The target is a kinesin motor domain-containing protein from Gammaproteobacteria.

Target sequence: MQFILRIRPINHSDLGSECPYLVDEDDYAMYANGLLDDIASEVGVLSVSRSGDSLNIDVDDKIDEKQLKEIVKPYFSNDRFCKYRFVSLDVMS

Starting nanobody, numbered sequentially like the target: EVQLVESGGGLVQAGESLRLSCAASGSIEGITLIGWYRQPPGKQREGVAAIIGEDLPVYAESVKGRFAISKANAKNTVYLQMNSLRPEDTAVYYCKVDVRDASYWGQGTQVTVSS

The predicted pose of the binder on its target:
């Protein structure tokens, strides 16, 4: 089953001056590719590809949208606030 | 804070079995995932097997039919039974627990499978 995870770069309104790295588009792409690698390492994730702000995630048929949200949530919280922000997770097809 | 204690690693011959254990303690209310990940020499860490939610086991394709994940009734300990081990299963095996939007990792236990 395929999902699309949409993200965005953080901006000054999210963190003020705490994250200068997200002002640069090249830095955002590096962090977004890091997210792709992190998600690809999760159990039940068959493949991940990124096109800009969208990650296409193919998962084991046992995994539904709610479960995938729980798997990816840790990558959007805690001391990772200089990376990106979650926008949406939707079923494809 | 969450503490994870892994055990059961070692050196074995191809075709043999090992069982890994991971005991979780601390602030462990609300576990959404508990499982095993491995880092082969010189490679990125990869998922092996996990229990998602209360009782949904999921496996990497490379270990389906050979490895079995299970947990104790108290949900504080997870096991990985590894059968028919191959040299490519050689890695440091890590336990991970996801609790309330955070991931916690064990120190890792070495598994080495010689041909």
């Amino acid at each position: 089953m395929q999902f699309i995870l949409r993200i965005r770069p953080i901006n000054h309104s999210d963190l003020g001056s705490e994250c200068p790295y997200l002002v640069d588009e090249d830095d955002y792409a590096m962090y977004a590719n890091g997210l792709l690698d992190d998600i690809a390492s999760e159990v039940g994730v068959l493949s991940v590809s990124r096109s800009g702000d969208s990650l296409n995630i193919d998962v084991d048929d046992k995994i539904d949208e709610k479960q995938l949200k729980e798997i990816v949530k840790p990558y959007f919280s805690n001391d990772r606030f200089c990376k990106y922000r979650f926008v949406s997770l939707d079923v494809m097809s | 804070e969450v503490q994870l204690v892994e055990s059961g690693g070692g050196l074995v011959q191809a075709g043999e079995s090992l069982r890994l254990s991971c005991a979780a303690s601390g602030s462990i209310e609300g576990i959404t995932l508990i499982g095993w990940y491995r880092q082969p020499p010189g490679k990125q860490r990869e998922g092996v097997a996990a229990i998602i939610g209360e009782d949904l086991p999921v496996y990497a394709e490379s270990v389906k039919g050979r490895f079995a994940i299970s947990k104790a009734n108290a949900k504080n300990t997870v096991y990985l039974q590894m059968n028919s081990l191959r040299p490519e299963d050689t890695a440091v095996y890590y336990c991970k627990v996801d609790v309330r939007d955070a991931s916690y990792w064990g120190q890792g236990t070495q598994v080495t499978v010689s041909s």

The structures and binding effects described here, however plausible, are computed predictions rather than measurements.

## Ile52Arg and Leu56His

In the binder's CDR2, Ile52 rests against the target's Ile63 and Gln67, and Leu56 against its Lys62. This variant's predicted binding is far weaker than that of the working design, which is still the starting sequence. The model cannot place it reliably. Both swaps put polar groups at nonpolar contacts, and arginine brings positive charge near the target's Lys62, but either could be responsible.

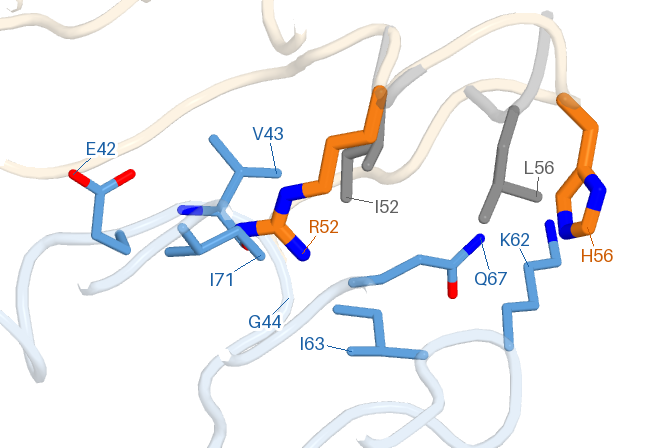
Ile52Arg and Leu56His, overlaid on the earlier pose near the target's Lys62, Ile63 and Gln67, with old side chains gray, new ones orange and target residues blue. The close-ups each come from a single predicted structure, whose polar contacts are dashed; the text counts only contacts that most of the models share.

## Leu56Ile and Tyr59Lys

The binder's Leu56 contacts the target's Lys62, while Tyr59, also in CDR2, only grazes its Val43. Here is what the pair does to predicted affinity: it lowers it sharply. No dependable binding arrangement emerges, so the altered branching at 56 cannot be separated from the new charge at 59.

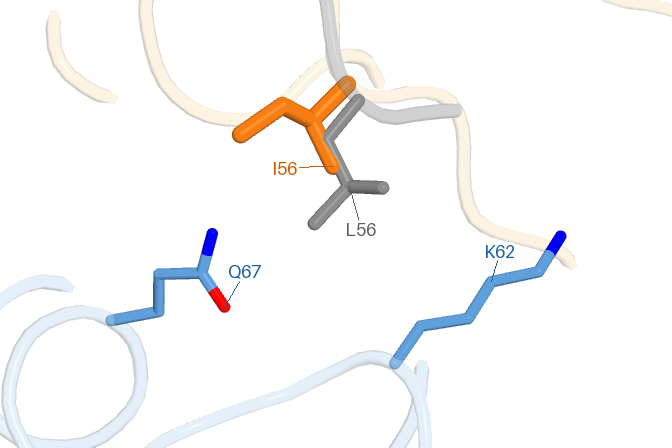
Leu56Ile, overlaid on the earlier pose beside the target's Lys62 and Gln67.

## Glu54Asp

Glu54, in the binder's CDR2, has no lasting contact with the target. If we shorten it to aspartate, we see much looser predicted binding, and the variant's placement becomes uncertain. The contacts do not explain this.

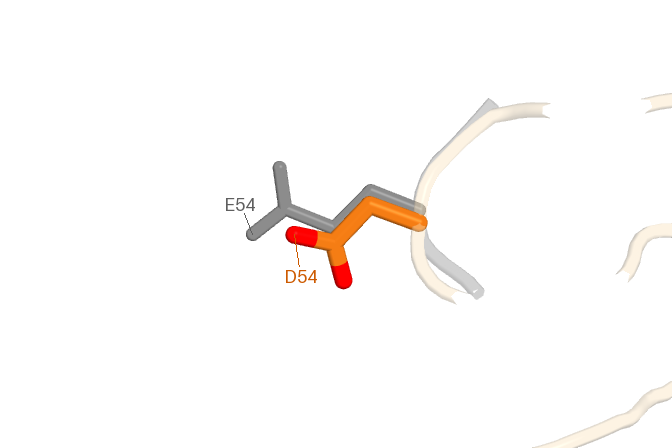
Glu54Asp, with no target residue near enough to draw.

## Thr32Asn and Asp101Asn

Thr32, in CDR1, leans on the target's Glu70. Asp101, in CDR3, sits near that like-charged glutamate, touches the target's Lys73 and makes a backbone hydrogen bond to its Ser77. In short, the prediction for this pair is much worse. The model finds no trustworthy fit. Neutralizing position 101 should ease repulsion from Glu70, but may also sacrifice attraction to Lys73, and the swap at 32 could matter as much.

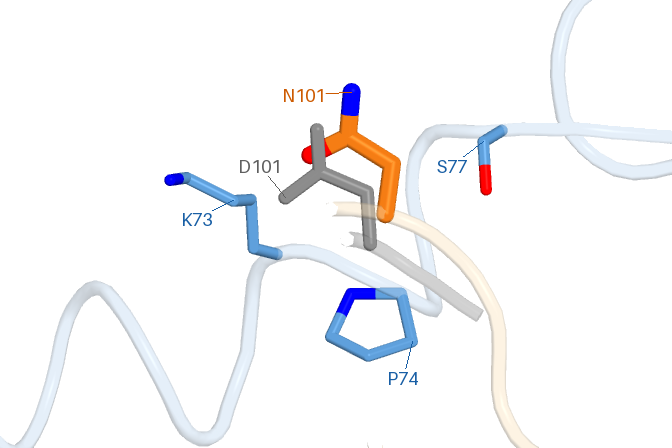
Asp101Asn beside the target's Lys73, Pro74 and Ser77.

## Asp101Val and Ala102Leu

The binder's Asp101 meets the target's Lys73 and Ser77, and its neighbor Ala102 brushes the target's Pro74. Introducing both swaps greatly lowers predicted affinity and leaves the binding mode unresolved. Two greasy side chains may suit this partly charged patch poorly, though neither is tested alone.

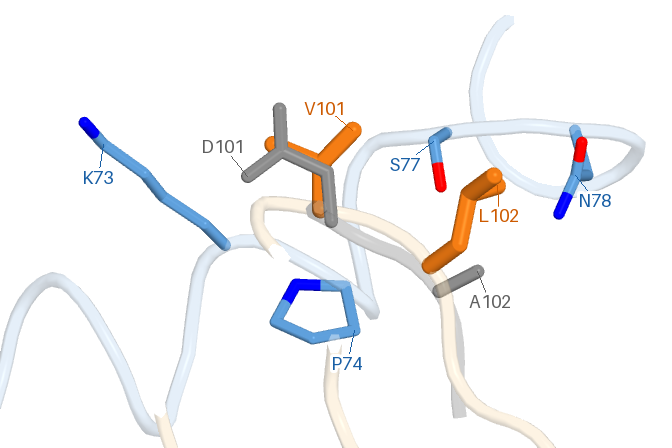
Asp101Val and Ala102Leu near the target's Lys73, Pro74, Ser77 and Asn78.

## Tyr59Leu and Ser103Arg

The binder's Tyr59 makes only slight contact with the target's Val43, as does CDR3's Ser103 with its Pro74. Modelled binding is weaker than the working design's.

Leu59 stays marginal. Arg103 forms a salt bridge with the target's Glu42, hydrogen bonds to its Tyr75 and the backbone of Ile71, and lies against Pro74 and Tyr75. These gains do not explain the decline. Burying arginine may be costly, or the binder may need Tyr59 for its own structure.

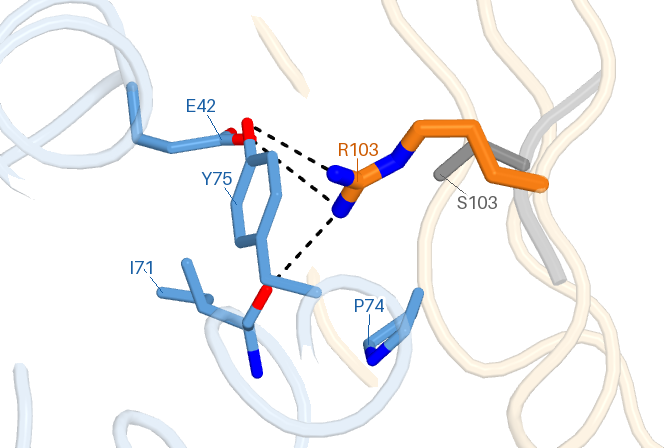
Ser103Arg among the target's Glu42, Ile71, Pro74 and Tyr75.

## Leu33Ile and Tyr59Phe

Leu33, in CDR1, skims the target's Glu42 and Ile71, while the binder's Tyr59 skims Val43. These swaps cut predicted affinity steeply. Ile33 now presses against the target's Glu70 and Ile71, the binder's Ile52 also reaches Ile71, and Phe59 remains peripheral. Nothing in these contacts accounts for the loss.

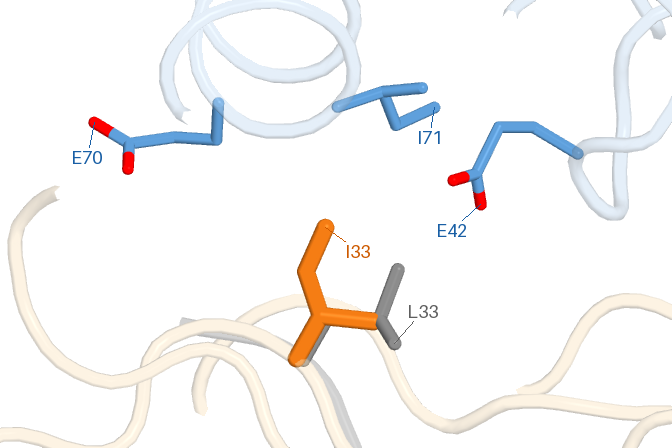
Leu33Ile beside the target's Glu42, Glu70 and Ile71.

## Leu33Ile

This variant changes only the binder's Leu33, with its light touch on the target's Glu42 and Ile71. If we introduce isoleucine, we see far looser modelled binding. Ile33 again meets the target's Glu70 and Ile71, and this swap is enough for a large loss without Tyr59Phe. Isoleucine branches closer to the backbone than leucine, which may strain the loop despite the added contact.

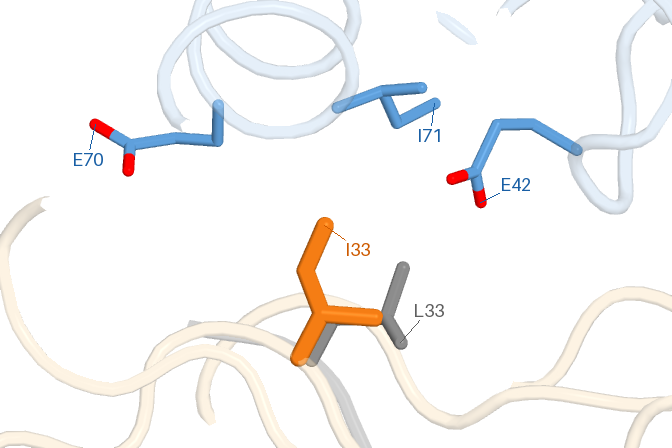
Leu33Ile on its own, near the target's Glu42, Glu70 and Ile71.

## Thr32Tyr and Asp101Glu

The binder's Thr32 touches the target's Glu70, and Asp101 lies near the same residue while contacting Lys73 and Ser77. The computed verdict is much worse, with no reliable placement on the target. An aromatic ring may crowd position 32, or the longer acid at 101 may reach too close to Glu70.

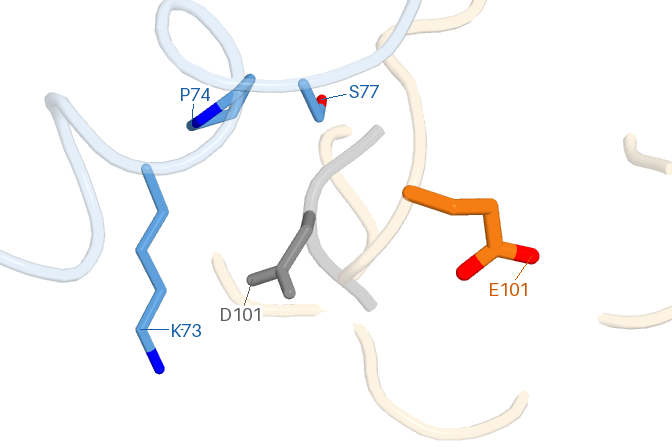
Asp101Glu near the target's Lys73, Pro74 and Ser77.

## Thr32Arg and Lys96Arg

The binder's Thr32 sits against the target's Glu70, and CDR3's Lys96 forms a salt bridge with its Glu42. Introducing both arginines lowers predicted affinity substantially.

Arg96 keeps the bridge. Arg32 gains a salt bridge to the target's Glu70 and a hydrogen bond to that residue's backbone, but also runs against the like-charged Lys73. The binder's Ile52 and Ser103 pick up the target's Ile71 and Pro74, respectively. Repulsion at 32 or extra bulk at 96 may outweigh these gains.

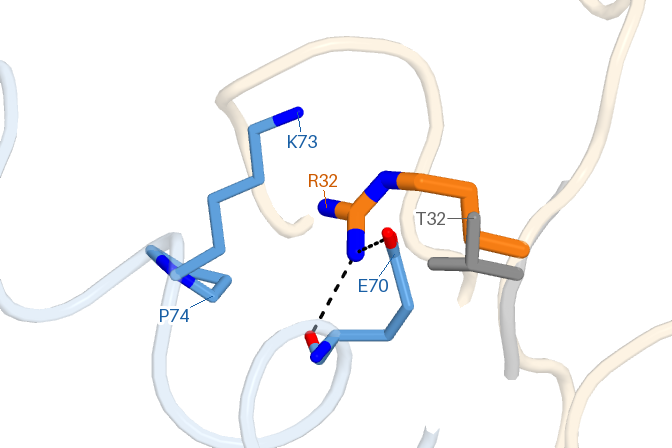
Thr32Arg beside the target's Glu70, Lys73 and Pro74.

## Asp98Val

Asp98, in CDR3, lies against the target's Pro74. The valine variant's predicted binding is stronger than the working design's, so it becomes the new working design. Val98 keeps the same partner. A hydrocarbon side chain probably suits proline's nonpolar ring better than a carboxylate, which must give up water to sit there.

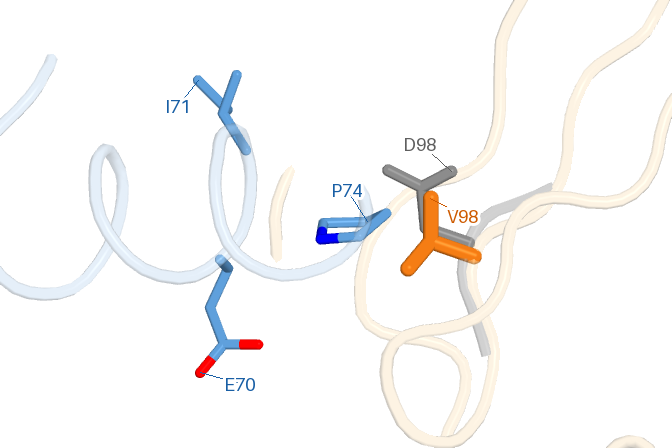
Asp98Val near the target's Glu70, Ile71 and Pro74.

## Ala50Phe and Asp101Glu

Ala50, in CDR2, contacts the target's Val43, while the binder's Asp101 sits by its Glu70, Lys73 and Ser77. Together the swaps lower predicted affinity drastically, and the model cannot settle on a fit. Phenylalanine may be too large for alanine's space. However, Asp101Glu has now appeared in two heavy losses and could itself be the cause.

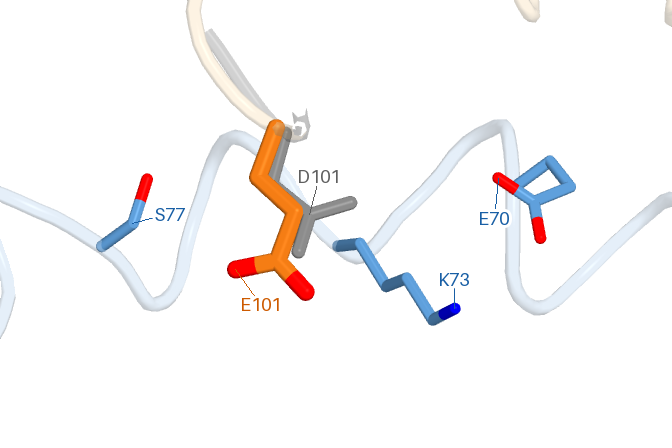
Asp101Glu, overlaid on the earlier pose near the target's Glu70, Lys73 and Ser77.

## Pro57Ile and Arg100Lys

Pro57, in CDR2, just brushes the target's Lys62, and Arg100, in CDR3, has no consistent partner. If we introduce both swaps, we see tighter predicted binding, and both join the working design.

Neither new residue adds a contact, but the binder's Leu33 now settles against the target's Ile71. The benefit may be indirect, perhaps because removing proline frees the backbone, though neither swap can be credited alone.

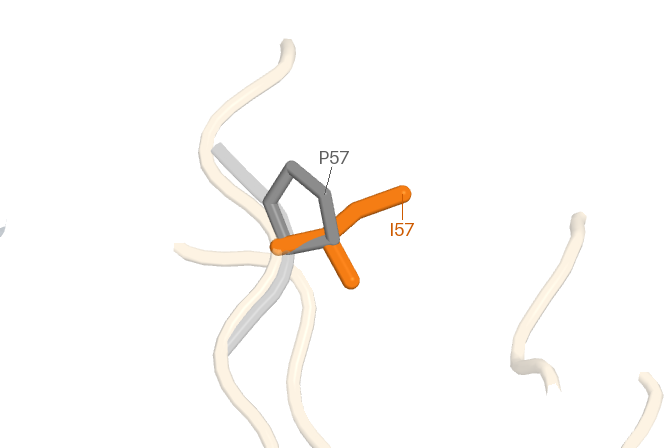
Pro57Ile, with no target residue within drawing range.

## Gly53Val and Leu56Val

In CDR2, Gly53 makes no persistent contact, while Leu56 by now touches the target's Lys62 and Gln67. In a word, the prediction is better, and both swaps are carried forward.

Val53 nestles against Lys66, Gln67 and Glu70 on a target helix, with a backbone hydrogen bond to Gln67. Val56 keeps leucine's partners. Elsewhere in the binder, Glu54 gains a salt bridge to the target's Lys66, Val58 reaches its Gly44, and Ile52 lets go of its Ile63. The pair seems to seat CDR2 more snugly along the helix.

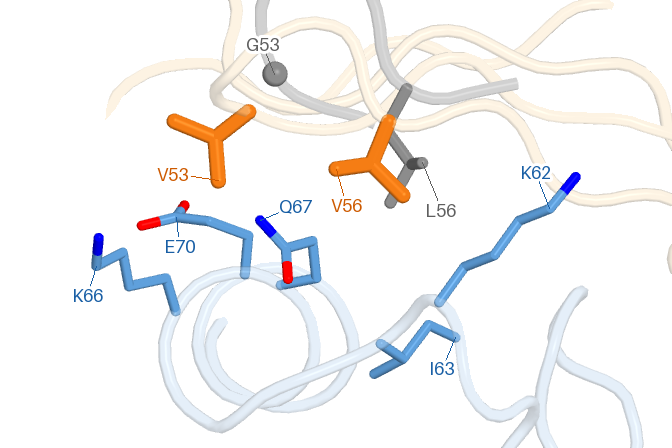
Gly53Val and Leu56Val along the target's Lys62, Ile63, Lys66, Gln67 and Glu70.

## Val53Leu

The binder's Val53 touches the target's Lys66, Gln67 and Glu70, with a backbone hydrogen bond to Gln67. Introducing leucine greatly reduces predicted affinity.

Leu53 touches the same residues but loses the hydrogen bond, and the binder's Glu54 parts from Lys66. A new backbone hydrogen bond from the binder's Ile57 to the target's Lys62 does not compensate. The longer side chain likely pushes this part of the loop off the helix.

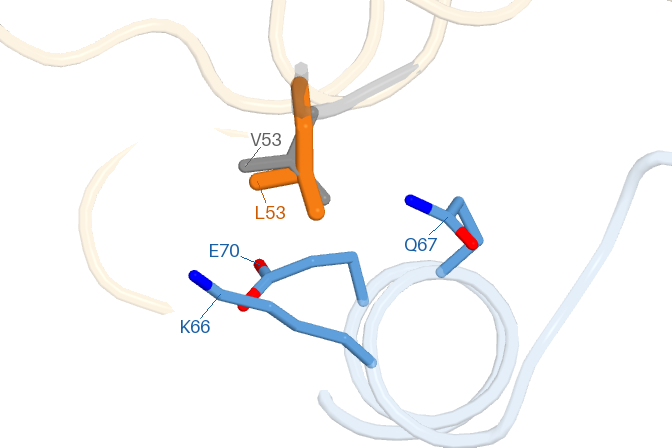
Val53Leu against the target's Lys66, Gln67 and Glu70.

## Glu54Asp in the current design

The binder's Glu54 now contacts the target's Lys66 and forms a salt bridge with it. With aspartate, predicted binding is on par with the working design's, and the swap is not kept.

Asp54 preserves both interactions, presumably because lysine is flexible enough to meet either acid. The same swap was very costly in the starting sequence, so its effect appears to depend on the surrounding design.

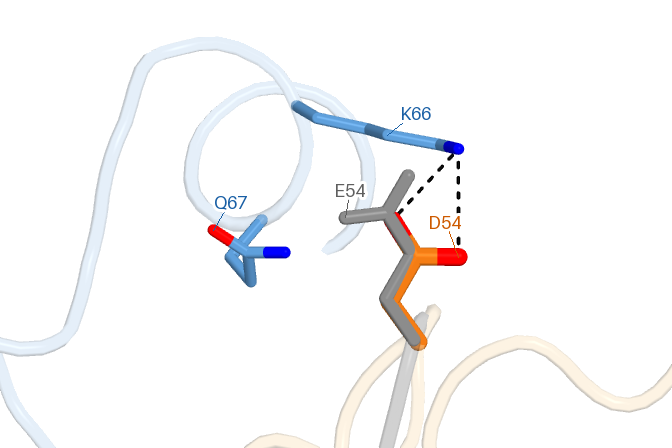
Glu54Asp beside the target's Lys66 and Gln67.

## Val99Lys

Val99, in CDR3, has no regular partner on the target. Lysine here leaves predicted affinity about unchanged, and the working design keeps valine. Lys99 finds no partner either, probably because it faces solvent. The binder's Ser103 loses contact with the target's Pro74 at no evident cost.

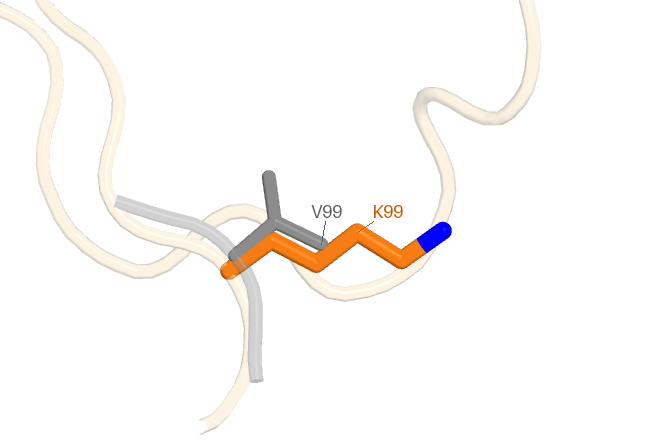
Val99Lys, with no target residue close enough to show.

## Ile28Thr

Ile28, in CDR1, does not consistently touch the target. If we introduce threonine, we see predicted binding hold roughly steady, and the swap is not adopted. Thr28 also stays clear of the interface, which likely explains the tolerance.

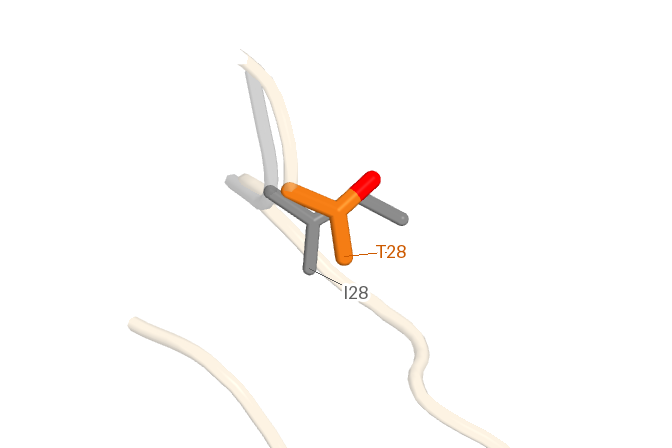
Ile28Thr, with no target residue near enough to appear.

## What this target wants

The best design carries Gly53Val, Leu56Val, Pro57Ile, Asp98Val and Arg100Lys. It is predicted to bind far better than the starting nanobody, with a confidently modelled interface.

Final sequence: EVQLVESGGGLVQAGESLRLSCAASGSIEGITLIGWYRQPPGKQREGVAAIIVEDVIVYAESVKGRFAISKANAKNTVYLQMNSLRPEDTAVYYCKVVVKDASYWGQGTQVTVSS

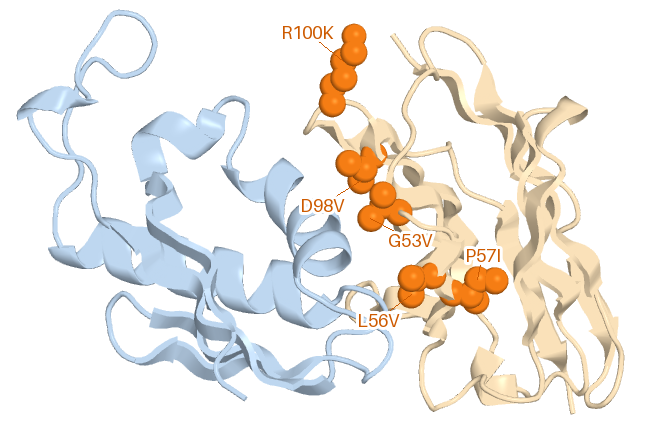
The final complex, with the target pale blue, the binder pale orange and the changed side chains as orange spheres.

The predictions favor compact nonpolar side chains along the target's helix from Lys66 to Pro74. The binder's Val53 lies against Lys66, Gln67 and Glu70, its Leu33 and Ile52 cover Ile71, and its Val98 covers Pro74. Nearby, the binder's Val56 meets the target's Lys62 and Gln67, while Ala50 and Val58 meet its Val43.

The favored design also pairs charges. The binder's Lys96 bridges to the target's Glu42, Lys64 to Asp60, Asp101 to Lys73, and either acid at 54 to Lys66. Hydrogen bonds join the binder's Thr32 to the target's Glu70, Tyr37 to Glu42, and the backbone of Gly47 to that of Ser41. The framework contacts among these are never varied, so their importance is inferred.

In the binder, the predictions argue against isoleucine at 33 and leucine at 53. They also suggest leaving Thr32, Tyr59 and Asp101 alone, although those are only ever swapped in pairs. Positions 28 and 99 tolerate the polar swaps tried. Extra contacts are a poor guide by themselves: both variants with an arginine reaching for a new salt bridge are predicted to bind less well.